# Substitutions in an antibody Fv against KhpA

The target is the RNA-binding protein KhpA from unclassified Acidobacteriota.

Target sequence: MDPGEALLSVARRLVDRPEAVRLGVEGPAGEASFLLDVAPEERGKLIGREGRVIKALRTLLAARDARLGHHHDLDVGDD

Starting Fv, numbered sequentially along each chain: VH: QVQLVQSGAEVKKPGASVKVSCKASGYTFKYLAIHWVRQAPGQGLEWMGNIYPYDGVTNYAEKFKNRVTMTRDTSISTAYMELSRLRSDDTAVYYCARKSNTQYLAYWGQGTLVTVSS VL: DIVMTQSPLSLPVTPGEPASISCRSSQNLVDSDGKTYLEWYLQKPGQSPQLLIYKGSNRASGVPDRFSGSGSGTDFTLKISRVEAEDVGVYYCFQSYQKPLTFGQGTKVEIK

Modelled complex:
């Protein structure tokens, strides 16, 4: 599965309104930046307390990146 | 490189509908939201709504919710904004703009003048 | 809705002099991450708006360093250290914190 679409799928399972979660992708494959756009009231669900959720997602992405020689960034924002 | 090219100016009568197109190039269309913003003559900018091309999900400003429909055709990288039941105070330049991950409305179309007059 | 209030609404300037535009939001635009959802746009005469400043203080690509953004919370400022003739137009602040997205009323900068 494409890493951006995998991140979108996970994010949609973590929020109360999955249809409002959007994936932004900029840059070439293997070196893209990913943005998970959510409503303000849902940002905490993707960030987590002290950033624990978003940090876990970044760690998983970085592990996949290291295995494949990729360089992706992940952030949470508003659409 | 990134470009948003809009359809040409239109003149409409009150009660009609208008559909403005916004063709995108230079990036992967489906993953970045298209926003619509209008500007009446001599007035400021007003956000109308947006669409996420991947799945067609929209958000509309309450003012336009009952009269606006935003759609897209990903096969030709084009977004559309349709405004119905036009009134004279809908006379404005209508812009499309692309959301960016770090810079919110980084790229704007050239604008489409819609004139509503009897 | 978040109301964005700009001051002044009209700003005649002398070339080479500094200019300053204020923007106040009716709600805090900084999230729990510390990100600021405030942008500045310039609309030159006859043109589409163009992004100048994003996330409160970052210059967009190609924007000269005479433009700077500052502020936090609900109070934001755009400064032009030395106004040039090409800087004339209408400046808008904009919040991307929550829908509906909203602009300030605009500040018209013109050469006197």
């Amino acid at each position: 599965m494409d890493p951006g679409e995998a991140l979108l799928s996970v994010a949609r399972r973590l929020v109360d309104r999955p249809e409002a979660v959007r994936l932004g992708v900029e840059g070439p494959a293997g070196e893209a930046s990913f943005l998970l756009d959510v409503a303000p009231e849902e940002r905490g669900k993707l960030i987590g307390r002290e950033g624990r959720v978003i940090k876990a997602l970044r760690t998983l992405l970085a592990a996949r990146d290291a295995r494949l020689g990729h360089h992706h960034d992940l952030d949470v924002g508003d659409d | 490189q990134v470009q948003l090219v809009q359809s040409g100016a239109e003149v409409k009568k009150p009660g009609a509908s208008v559909k403005v197109s916004c063709k995108a190039s230079g990036y992967t269309f489906k993953y970045l939201a298209i926003h619509w913003v209008r500007q009446a003559p001599g007035q400021g900018l007003e956000w109308m709504g947006n669409i996420y091309p991947y799945d067609g999900v929209t958000n509309y400003a309450e003012k336009f919710k009952n009269r606006v429909t935003m759609t897209r055709d990903t096969s030709i990288s084009t977004a559309y904004m349709e405004l119905s039941r036009l009134r004279s105070d809908d006379t404005a330049v209508y812009y499309c703009a692309r959301k960016s991950n770090t810079q919110y409305l980084a790229y704007w179309g050239q604008g489409t003048l819609v004139t509503v007059s009897s | 809705d978040i109301v964005m209030t700009q001051s002044p609404l009209s700003l005649p300037v002398t070339p080479g002099e500094p200019a300053s535009i204020s923007c106040r939001s009716s709600q805090n635009l900084v999230d729990s991450d510390g990100k600021t959802y405030l942008e500045w746009y310039l609309q030159k005469p006859g043109q589409s708006p163009q992004l100048l400043i994003y996330k409160g203080s970052n210059r967009a690509s190609g924007v000269p360093d005479r433009f700077s953004g500052s502020g936090s919370g609900t109070d934001f400022t755009l400064k032009i250290s030395r106004v040039e003739a090409e800087d004339v137009g209408v400046y808008y602040c904009f919040q991307s914190y929550q829908k509906p997205l909203t602009f300030g009323q605009g500040t018209k900068v013109e050469i006197k």

All structures and binding changes here are computed, and none is confirmed by measurement.

1. VH Arg98→Glu + VH Tyr104→Leu has this predicted consequence for complex formation: a large loss. In the starting design, which remains the incumbent, these CDR-H3 residues meet acidic target residues: Arg98 forms a salt bridge with Glu26, while Tyr104 rests against Asp78 and Asp79. The candidate cannot be placed reliably, but Glu98 would plausibly turn attraction into repulsion.

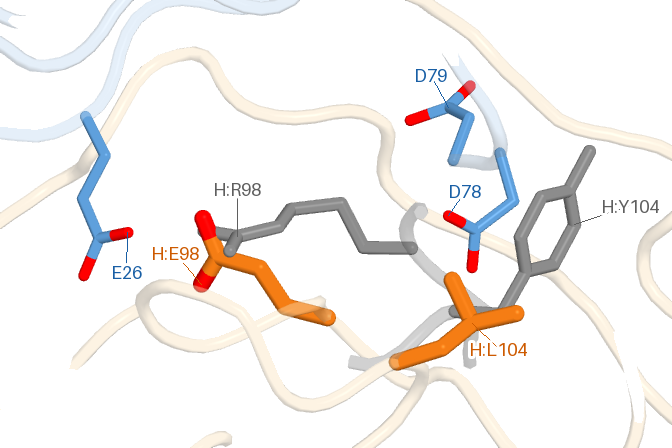
VH Arg98→Glu + VH Tyr104→Leu near target Glu26, Asp78 and Asp79, with old side chains gray, new ones orange and target residues blue. These views use one predicted model apiece and draw its polar contacts as dashes; a bond that most other predictions lack is treated as absent in the text.

2. VH Tyr54→Asn + VL Tyr97→Gln is likely to be highly detrimental to binding, relative to the incumbent. Tyr54 in CDR-H2 only grazes target Glu5, whereas Tyr97 in CDR-L3 lies against target Pro40. No dependable binding mode emerges, so the cost of removing either ring remains unknown.

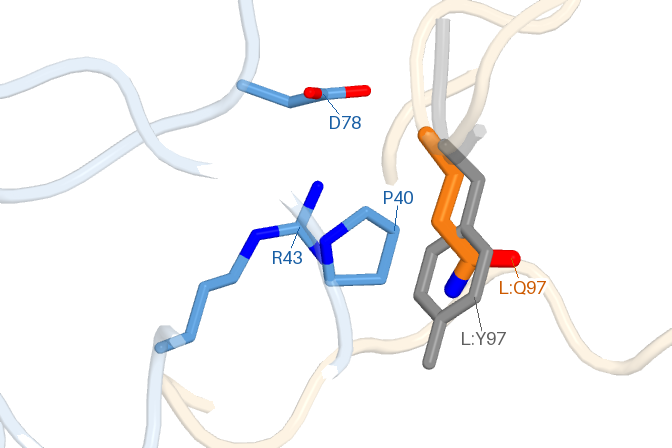
VL Tyr97→Gln, overlaid on the earlier pose, near target Pro40, Arg43 and Asp78.

3. Incorporating VH Tyr31→Thr + VL Tyr97→Lys is predicted to reduce affinity sharply. Tyr31 in CDR-H1 hydrogen-bonds to target Glu5 and covers Leu23 and Val25. Threonine may be too short for this, and Lys97 could repel target Arg43, but the modelled complex is too uncertain to tell.

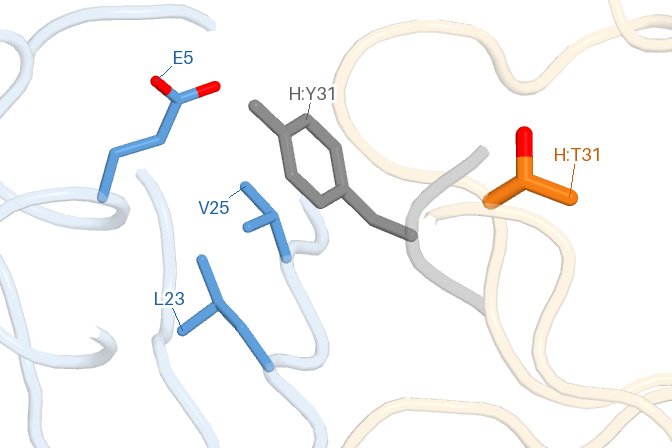
VH Tyr31→Thr, overlaid on the earlier pose, near target Glu5, Leu23 and Val25.

4. After VH Asn59→Ile, the binder is expected to show a large gain in affinity, and it becomes the incumbent. Both side chains merely brush target Arg22 from CDR-H2, so local contacts do not explain the gain. Elsewhere, VH Lys30 and Tyr31 engage target Asp2, and VH Tyr54 meets Leu8, suggesting an indirect improvement in fit.

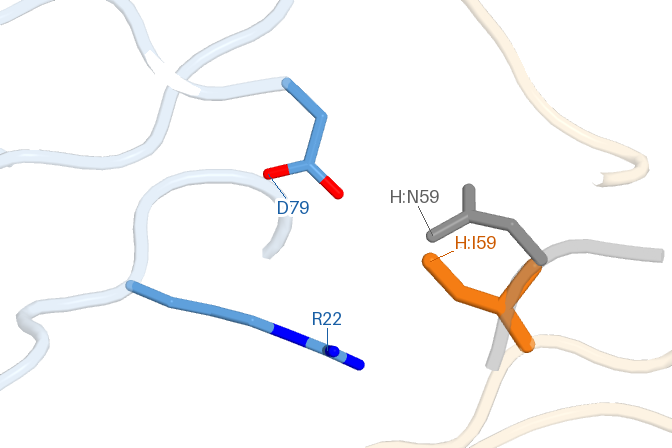
VH Asn59→Ile near target Arg22 and Asp79.

5. In the VH Leu32→Glu + VH Tyr52→Gln variant, modelled binding is much weaker than in the incumbent. Leu32 in CDR-H1 lies on target Gly24, whereas Glu32 puts a negative charge beside target Glu26. In CDR-H2, Gln52 still touches target Arg22 but loses tyrosine's packing and backbone hydrogen bond at Leu23. Either change could be costly.

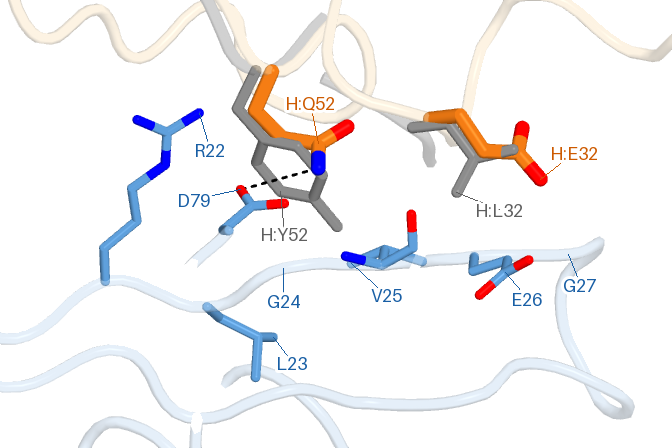
VH Leu32→Glu + VH Tyr52→Gln, with the old binder overlaid on the new pose, near target Arg22, Leu23, Gly24 and Glu26.

6. Following VH Leu32→Gln + VL Asp33→Glu, the binder is predicted to bind more strongly, and both substitutions are carried forward. Gln32 keeps the contact with target Gly24 and adds hydrogen bonds to Glu26 and the Val25 backbone. Unlike glutamate, its neutral amide can donate such bonds. Glu33 in CDR-L1 just reaches target Ile47, and neither substitution can be credited alone.

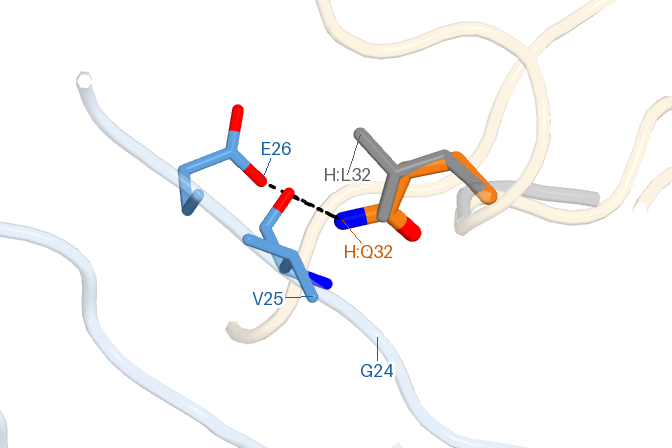
VH Leu32→Gln near target Gly24, Val25 and Glu26.

7. VH Leu105→Phe has this predicted consequence for complex formation: a loss. Neither residue at this CDR-H3 position keeps contact with the target. The larger ring may disturb the neighbouring loops, since VH Tyr31, Gln32 and Asn101 lose contacts with target Leu23, Glu26 and Gly24, respectively.

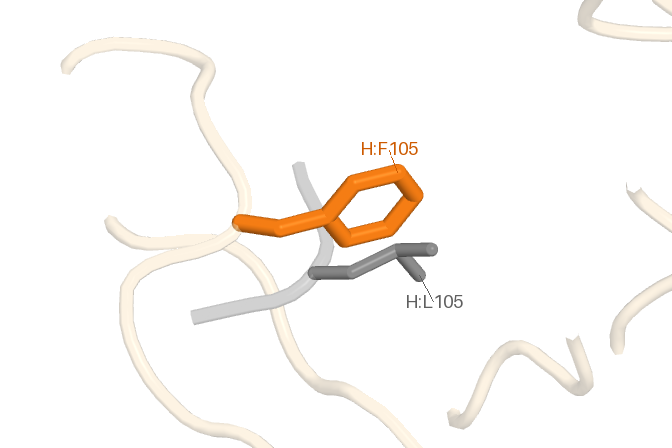
VH Leu105→Phe, with no target residue close enough to draw.

8. VH Tyr52→Val is likely to be strongly detrimental to binding. Valine still touches target Arg22 but has neither the reach to cover Leu23 nor a hydroxyl to bond with its backbone. The pose shifts, and VH Tyr31 loses its backbone pairing with target Val25. This lone substitution suggests that Tyr52 anchors the binder on the strand.

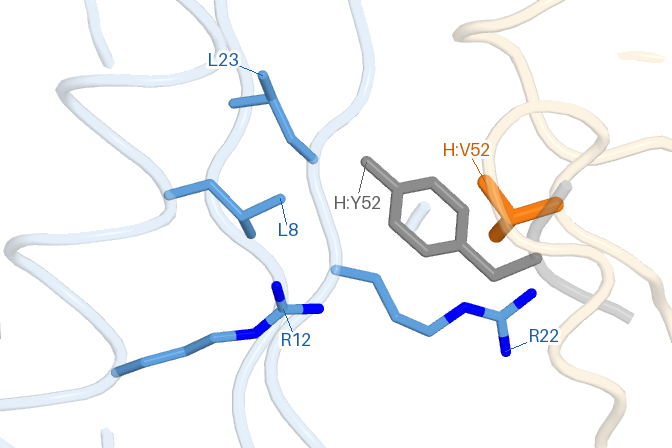
VH Tyr52→Val near target Leu8, Arg12, Arg22 and Leu23.

9. Incorporating VH Thr28→Leu + VH Tyr31→His is predicted to boost affinity, making this candidate the incumbent. In CDR-H1, Leu28 adds a hydrophobic contact with target Val25 that threonine lacked. His31 preserves the contacts with target Leu23 and Val25 while trading a hydrogen bond to Asp2 for one to Glu5, which VH Lys30 now also engages. A smaller polar ring seems to fit, though the two contributions cannot be separated.

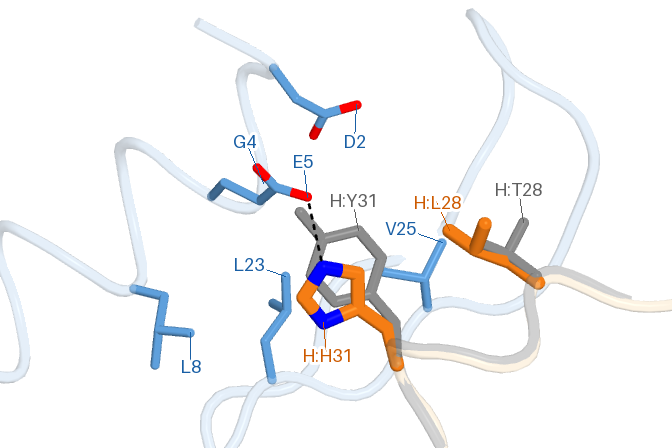
VH Thr28→Leu + VH Tyr31→His near target Asp2, Glu5, Leu23 and Val25.

10. After VH Lys30→Ala + VH Asn101→Met, the binder is expected to show a large loss in affinity. Alanine removes the salt bridge to target Glu5. In CDR-H3, Met101 touches target Glu26 and Ser33 but gives up asparagine's hydrogen bonds to both, along with its packing on Gly24 and Leu35. Both losses probably matter.

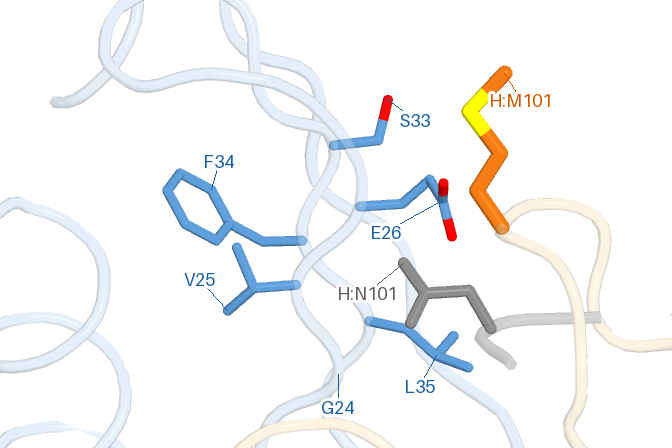
VH Asn101→Met near target Gly24, Glu26, Ser33 and Leu35.

11. In the VH Ser100→Asn + VH Asn101→Trp variant, modelled binding is far weaker than in the incumbent. Asn100 loses serine's faint contact with target Glu26. Trp101 leans on Glu26 alone, without the former hydrogen bonds. Together with the methionine result, this hints that position 101 suits a compact polar residue, although neither candidate tests it alone.

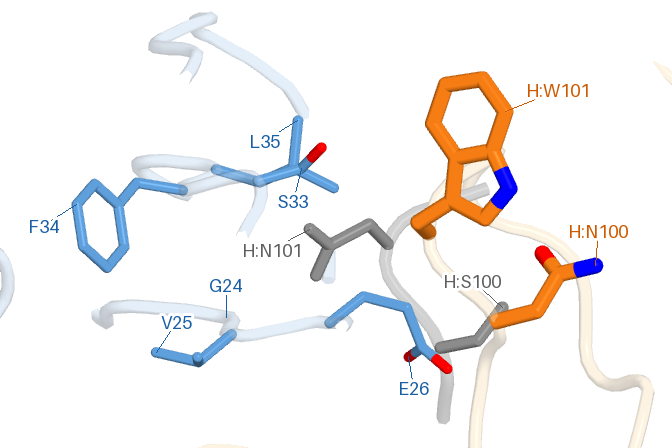
VH Ser100→Asn + VH Asn101→Trp near target Gly24, Glu26, Ser33 and Leu35.

12. Following VH Gln32→Ala + VH Lys99→Met, the binder is predicted to bind more weakly. Ala32 loses the packing on target Gly24 and the hydrogen bond to the Val25 backbone. Met99 in CDR-H3 still reaches target Asp37 but cannot form lysine's salt bridge. Shedding these polar interactions plausibly explains the decline.

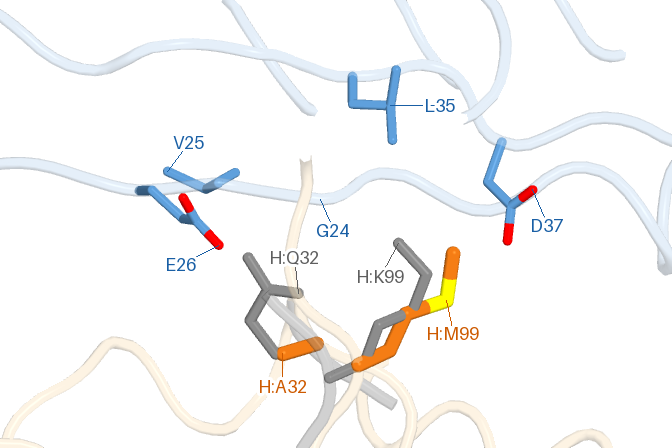
VH Gln32→Ala + VH Lys99→Met near target Gly24, Val25 and Asp37.

13. VL Lys35→Glu + VL Tyr37→Lys has this predicted consequence for complex formation: a large loss. In CDR-L1, Glu35 removes a positive charge near target Arg43 but makes no lasting contact. Lys37 replaces tyrosine's hydrogen bond to target Asp78 with a salt bridge. These seemingly favorable changes do not explain the result, though VH His31 also lets go of target Glu5.

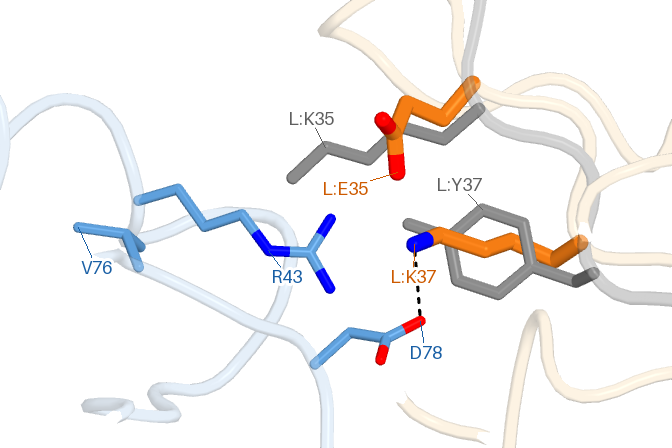
VL Lys35→Glu + VL Tyr37→Lys near target Arg43, Val76 and Asp78.

14. VH Leu105→Phe, now made in the His31-bearing incumbent, is likely to be highly detrimental to binding. The position again stays clear of the target, yet VH His31 loses its contacts with target Glu5 and Leu23. As in candidate 7, the extra bulk seems to act indirectly.

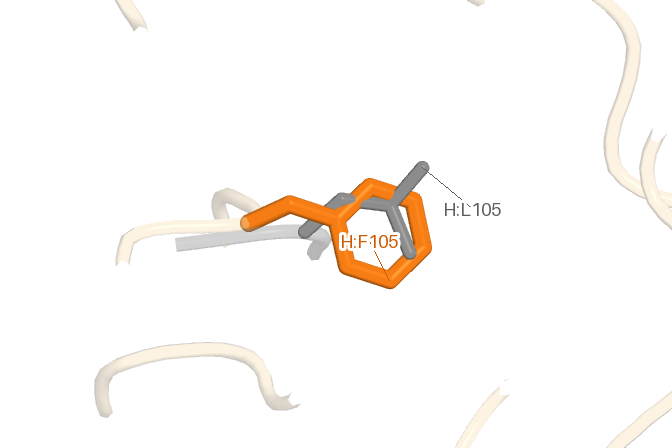
VH Leu105→Phe, with the old binder overlaid on the new pose and no target residue close enough to draw.

15. Incorporating VH Tyr52→Gly + VH Asp55→Tyr is predicted to reduce affinity greatly. In the incumbent's CDR-H2, Tyr52 spans target Leu8, Arg22 and Leu23, and Asp55 forms a salt bridge with target Arg12. The candidate has no reliable pose, but removing both the ring and the charge would presumably undermine this patch.

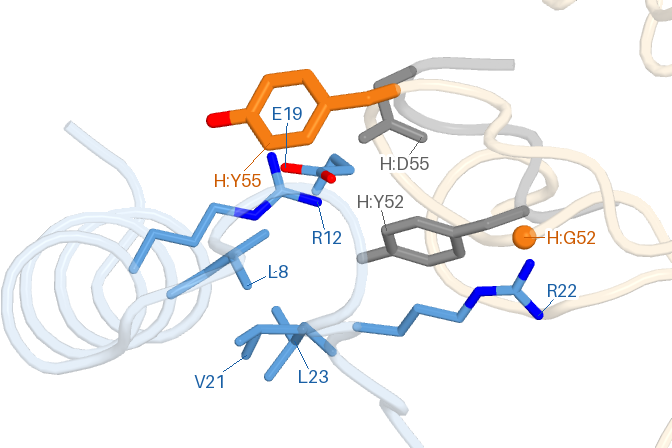
VH Tyr52→Gly + VH Asp55→Tyr, overlaid on the earlier pose, near target Leu8, Arg12, Arg22 and Leu23.

The best design overall is candidate 9, which carries VH Thr28→Leu + VH Tyr31→His + VH Leu32→Gln + VH Asn59→Ile + VL Asp33→Glu. Its interface is modelled with confidence, and it is predicted to bind far better than the starting design.

Final sequence: VH: QVQLVQSGAEVKKPGASVKVSCKASGYLFKHQAIHWVRQAPGQGLEWMGNIYPYDGVTIYAEKFKNRVTMTRDTSISTAYMELSRLRSDDTAVYYCARKSNTQYLAYWGQGTLVTVSS VL: DIVMTQSPLSLPVTPGEPASISCRSSQNLVDSEGKTYLEWYLQKPGQSPQLLIYKGSNRASGVPDRFSGSGSGTDFTLKISRVEAEDVGVYYCFQSYQKPLTFGQGTKVEIK

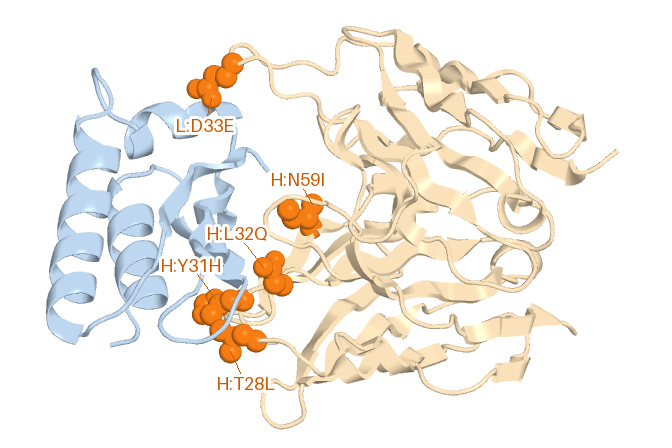
The whole final complex, with the target pale blue, the binder pale orange and side chains that differ from the start as orange spheres.

The predictions favor a binder that grips the target strand from Arg22 to Glu26 and the helix bearing Glu5, Leu8 and Arg12. VH carries most of this interface, with tyrosine at 52, a polar ring at 31, neutral amides at 32 and 101, and leucine at 28. Isoleucine at VH 59 seems to help indirectly. Complementary charges surround this core: VH Lys30, Asp55, Arg98 and Lys99 pair with target Glu5, Arg12, Glu26 and Asp37, respectively, while VL Glu33 pairs with target Arg43. VL Tyr37 adds a hydrogen bond to target Asp78.

The clearest changes to avoid are shrinking VH Tyr52 and enlarging VH Leu105. Paired substitutions also argue, less directly, against acidic residues near target Glu26, bulky hydrophobic residues at VH 101, and giving up existing salt bridges or the VL tyrosines at 37 and 97.